The target was origin of replication complex subunit 2 (ORC2) from Arabidopsis thaliana: MEDIENIEEDEYGFSRNYFLAKELGGASKRSAHKLSDIHIVDEQELRETASTIEMKHSKEISELMSDYKTMYSKWVFELRCGFGLLMYGFGSKKALVEDFASASLTDYSVVVINGYLPSVNLKQVLLALAELLSELLKCKRKSSGSLSKGQETFPSRSMDDILSFLHGPQSGDKDCFICVVVHNIDGPALRDPESQQTLARLSSCSHIRLVASIDHVNAPLLWDKKMVHKQFNWLWHHVPTFAPYNVEGVFFPLVLAQGSTAQTAKTAAIVLQSLTPNGQNVFKILAEYQLSHPDEDGMPTDDLYSASRERFFVSSQVTLNSHLTEFKDHELVKTKRNSDGQECLNIPLTSDAIRQLLLDLNQ

The starting binder was a nanobody: QVQLQESGGGLVQPGGSLRLSCAASGFTFSNYAMYWVRQAPEKGLEWVSTISTGGGSTYYKDSVKGRFTVSRDNAKNTLYLQMNSLKPEDAAQYYCARGEPGFYILTKAPRYMDVRGQGTQVTVSS

The site comprised a target strand, Val110 to Asn114, with neighbouring helices and loops. The nanobody's CDR3 loop ran along this strand, its Gly102, Tyr104 and Leu106 forming backbone hydrogen bonds with target Asn114, Val112 and Val110, respectively. Residues are numbered sequentially along each chain, not by an antibody scheme. All structures and changes in binding were computed by a model, not measured.

The first trial combined N31Y and R111S and left the predicted likelihood of binding about the same. In CDR1, Tyr31 lay against target Phe251 and Ile270, where asparagine had only grazed Phe251. In CDR3, Ser111 replaced arginine's salt bridge to target Glu131 with a hydrogen bond. Gain and loss may have cancelled, and the starting design remained the baseline.

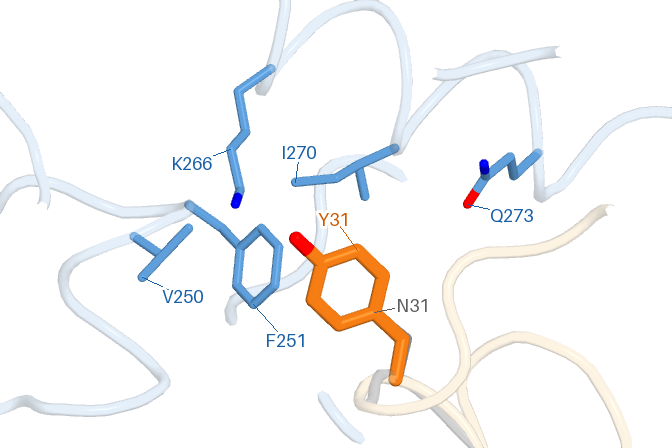
N31Y beside target Phe251 and Ile270, with the old binder laid onto the new pose, the old side chain gray, the new one orange and target residues blue. Throughout, dashed lines are the polar contacts of just the one model drawn; some don't hold up in repeat predictions, and the text doesn't count them.

The swap A33V made the binder less likely to bind, by the model, and was dropped. Neither residue at this CDR1 position touched the target steadily, but binder Thr107 lost a hydrogen bond to the backbone of target Val110. The branched valine may have disturbed the loops indirectly.

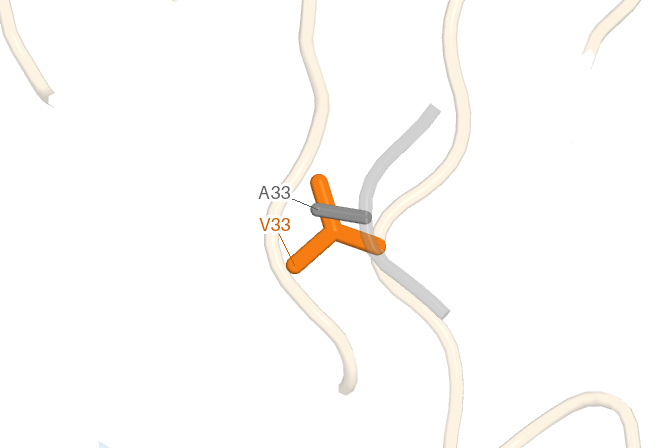
A33V, with no target residue close enough to draw.

Together, S57T, R111S and Y112W made binding slightly more likely in the model. Trp112 in CDR3 rested on target Ala128, whereas tyrosine had found no steady partner, and Ser111 again hydrogen-bonded to target Glu131. In CDR2, Thr57 gave up serine's hydrogen bond to target Glu98. A larger ring plausibly suited the helix surface around a small alanine, although no swap was isolated. All three entered the baseline.

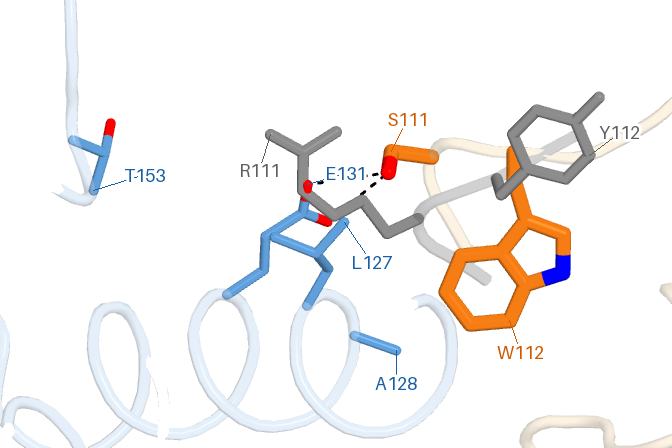
R111S and Y112W near target Leu127, Ala128 and Glu131.

With N31Y and L106F, modelled binding was about as likely as before. Tyr31 added target Leu117 and Pro118 to the existing Phe251 contact. Binder Phe106 kept leucine's backbone bond and packing while reaching target Ala101 and Ser102. The wider aromatic contacts brought no net benefit, and neither swap was kept.

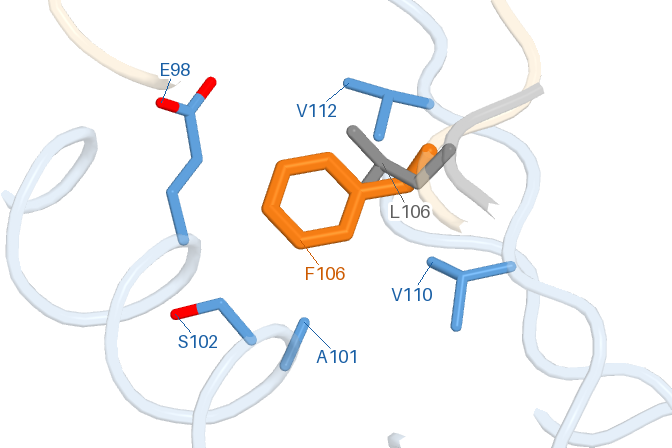
L106F among target Ala101, Ser102, Val110 and Val112.

A trial of N31L, Y35W and T57V gave a design slightly less likely to bind, by the model. Leu31 touched target Ile270 in place of Phe251, and Val57 settled against target Glu98 and Ser102, which threonine had only brushed. Binder position 35 had no steady target contact before or after, so any cost of tryptophan may have come from crowding within the nanobody. The baseline stood.

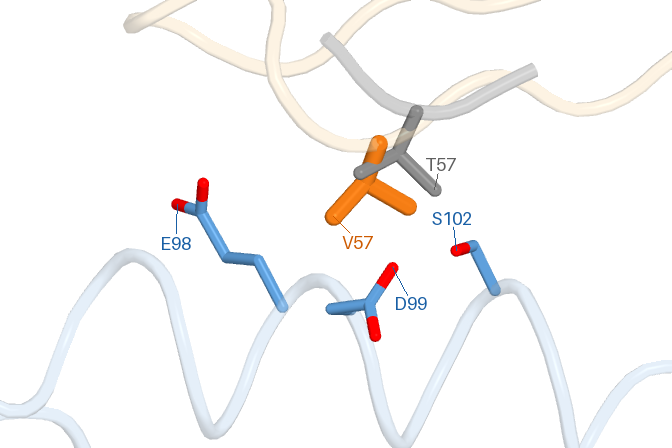
T57V beside target Glu98, Asp99 and Ser102.

The combination of N31L, T57V and V115Y raised the predicted likelihood of binding and became the baseline. Leu31 met target Phe251, as asparagine had, but offered the ring a nonpolar partner. Val57, with a methyl in place of threonine's hydroxyl, again fitted against target Glu98 and Ser102. Binder position 115 made no steady contact with either side chain. Since the preceding trial shared the first two swaps, the difference suggested a penalty from Trp35, an indirect benefit from Tyr115, or both.

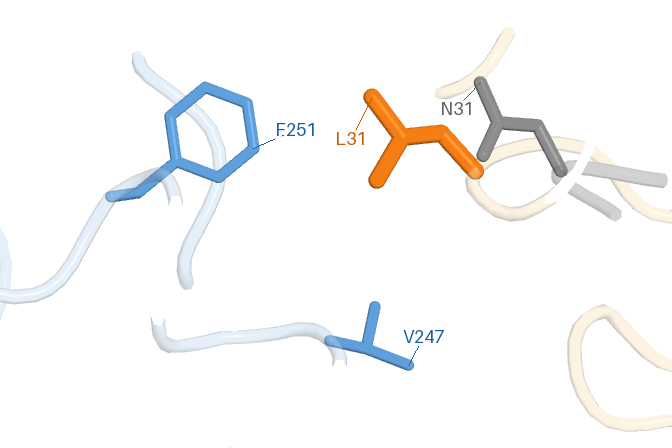
N31L beside target Val247 and Phe251.

After A109K and Y115V, the model rated binding far less likely, and the pair was discarded. Neither CDR3 position had a steady target contact, old or new. Nearby, however, binder Ile105 lost its packing with target Val111, and binder Lys108 lost a salt bridge to target Glu131, suggesting that the loop had been unsettled.

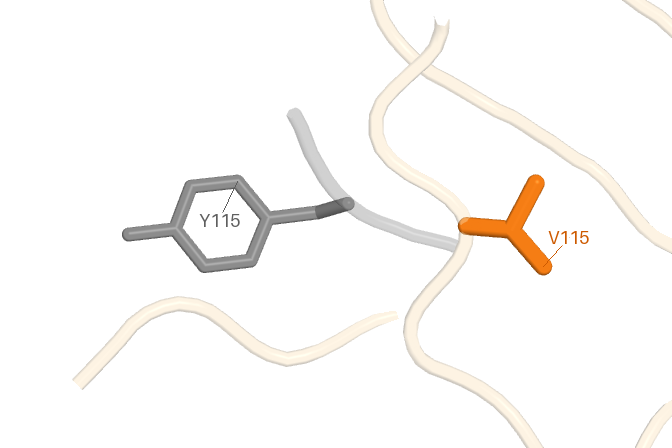
Y115V, with the old binder laid onto the new pose and no target residue close enough to draw.

The trial of T28I, A109K and Y115V also produced a design far less likely to bind than the baseline, by the model. Ile28 in CDR1, like threonine, found no steady partner. The pose shifted, the same CDR3 contacts disappeared, and binder Lys108 also left target Leu132. A new hydrogen bond from binder Tyr104 to target Glu98 evidently did not compensate, and nothing was carried forward.

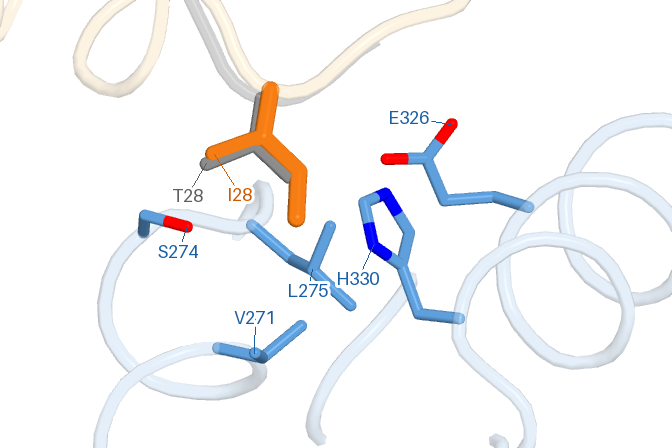
T28I near target Val271, Ser274 and Leu275, with the old binder laid onto the new pose.

Pairing L106M with Y115V scarcely altered the computed chance of binding, so the baseline stayed. Binder Met106 preserved the backbone bond to target Val110 and exchanged packing against Val112 for Ala101. The pose moved and binder Lys108 again lost its salt bridge, so that loss alone seemed insufficient to explain the two large drops. With Y115V tolerated here, A109K was their likelier cause, perhaps because a long, charged side chain beside Lys108 distorted the loop.

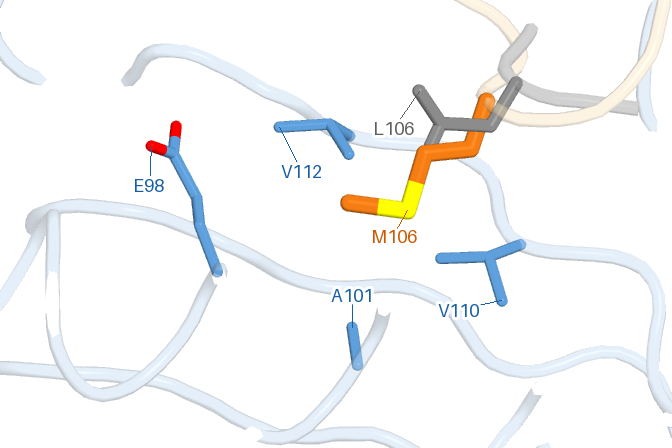
L106M near target Glu98, Ala101, Val110 and Val112.

S30D with Y115V likewise left binding about as likely in the model. Asp30 in CDR1 formed a salt bridge with target Lys266, where serine had made no steady contact, and binder position 115 still had none. The new charge pair may only have repaid the cost of displacing water. Neither swap was retained.

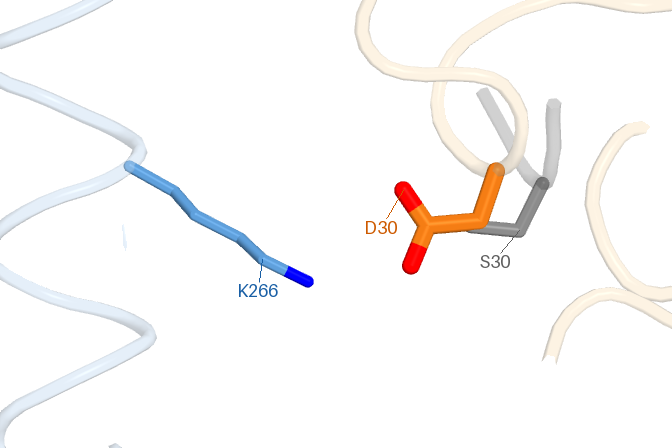
S30D beside target Lys266.

With T53D, G54S and L106M, the nanobody was more likely to bind, by the model, and all three joined the baseline. In CDR2, Thr53 had hardly reached target Lys94, whereas Asp53 formed a salt bridge with it and a hydrogen bond to target Tyr116, despite the like charge of target Glu98 nearby. Binder Ser54 lightly touched that glutamate, which glycine had not, and Met106 again traded target Val112 for Ala101. Asp53 offered the most plausible explanation, though it was not tested alone.

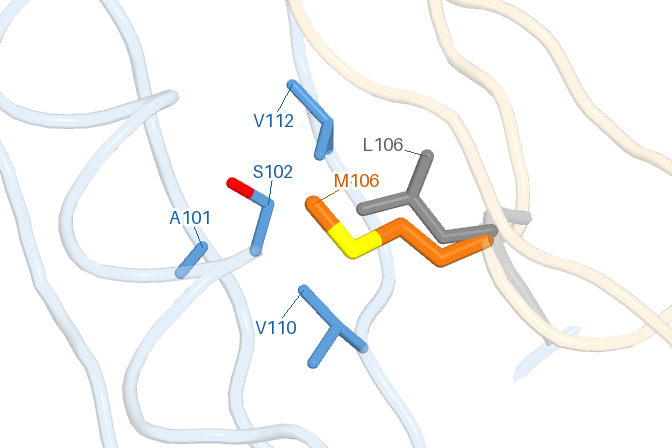
L106M among target Ala101, Ser102, Val110 and Val112.

On its own, Y115V made no appreciable difference to predicted binding, and Tyr115 stayed. Neither residue engaged the target steadily, although some contacts rearranged elsewhere. This strengthened the case against A109K and suggested that the earlier gain involving V115Y owed more to N31L, T57V or both.

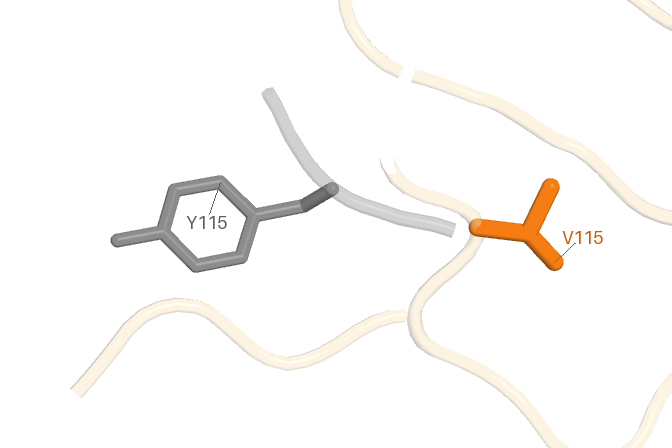
Y115V, with the old binder laid onto the new pose and no target residue near enough to show.

The reversal M106L left the design about as likely to bind, by the model, and was not adopted. Leucine kept the backbone bond and packing with target Val110 but lost Ala101. Elsewhere, the backbone of binder residues 26 to 28 gained hydrogen bonds to target Gln356, while binder Phe103 and Trp112 left target Ala128. Methionine thus seemed dispensable, pointing to the CDR2 pair as the source of the gain it had accompanied.

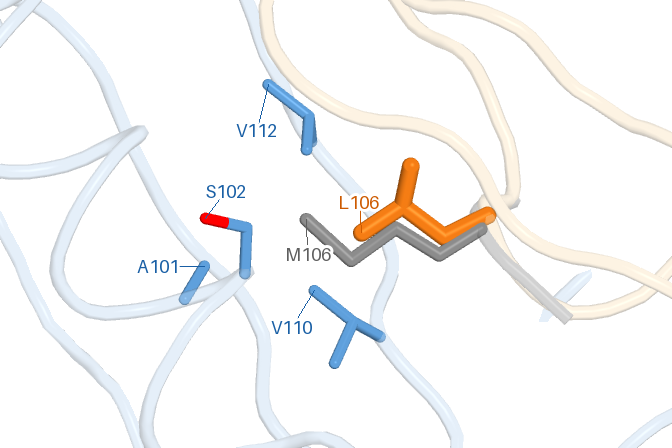
M106L beside target Ala101, Ser102, Val110 and Val112.

Under D53E and M106L, the modelled likelihood of binding again held level, and the baseline was unchanged. The longer Glu53 kept the salt bridge to target Lys94 and the hydrogen bond to Tyr116, added one to Asn114, and remained near Glu98. Binder Leu106 kept its backbone bond and touched target Ala101, Ser102 and Val110. Either acidic side chain therefore appeared to suit position 53.

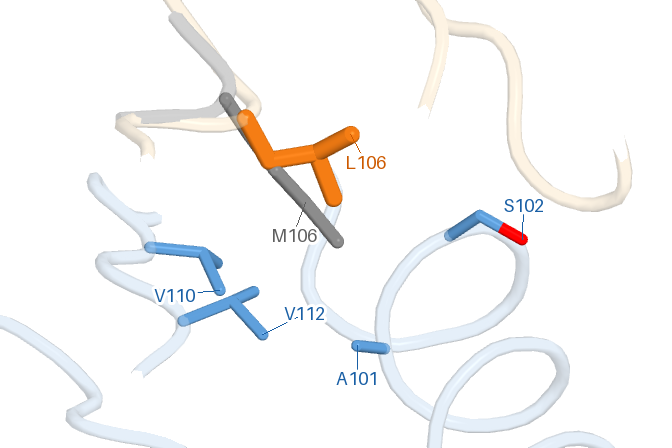
M106L with target Ala101, Ser102, Val110 and Val112.

The best design came from the trial of T53D, G54S and L106M and was far more likely to bind than the start, by the model, with a confidently predicted interface. Overall it carried N31L, T53D, G54S, S57V, L106M, R111S, Y112W and V115Y: QVQLQESGGGLVQPGGSLRLSCAASGFTFSLYAMYWVRQAPEKGLEWVSTISDSGGVTYYKDSVKGRFTVSRDNAKNTLYLQMNSLKPEDAAQYYCARGEPGFYIMTKAPSWMDYRGQGTQVTVSS

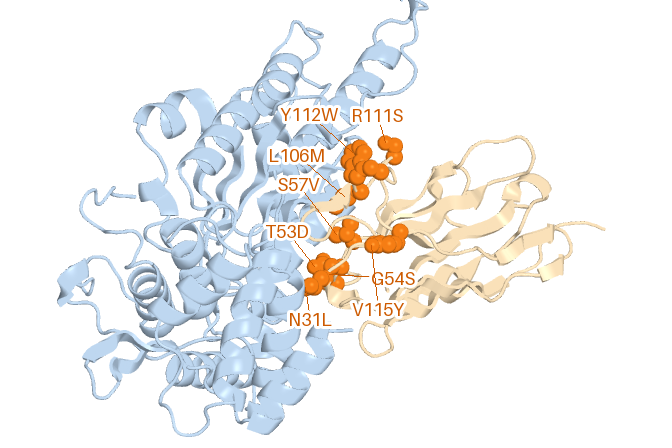
The final complex, with the target pale blue, the binder pale orange and side chains that differ from the start as orange spheres.

The predictions favored a binder whose CDR3 paired with the target strand through the backbone at positions 102, 104 and 106, with Phe103, which was never varied, set against target Ile113, Gln124, Val125 and Ala128. Leucine, methionine and phenylalanine all appeared acceptable at binder position 106. Around this core, the favored designs had an acid at 53 facing target Lys94 and Tyr116, leucine at 31 against target Phe251, valine at 57 beside target Glu98 and Ser102, serine at 111 bonded to target Glu131, and tryptophan at 112 over target Ala128. These arrived in groups, so their individual contributions remained inferred. The predictions argued against lysine at binder position 109, valine at 33 and, more tentatively, tryptophan at 35, each of which added bulk without gaining a steady contact with the target.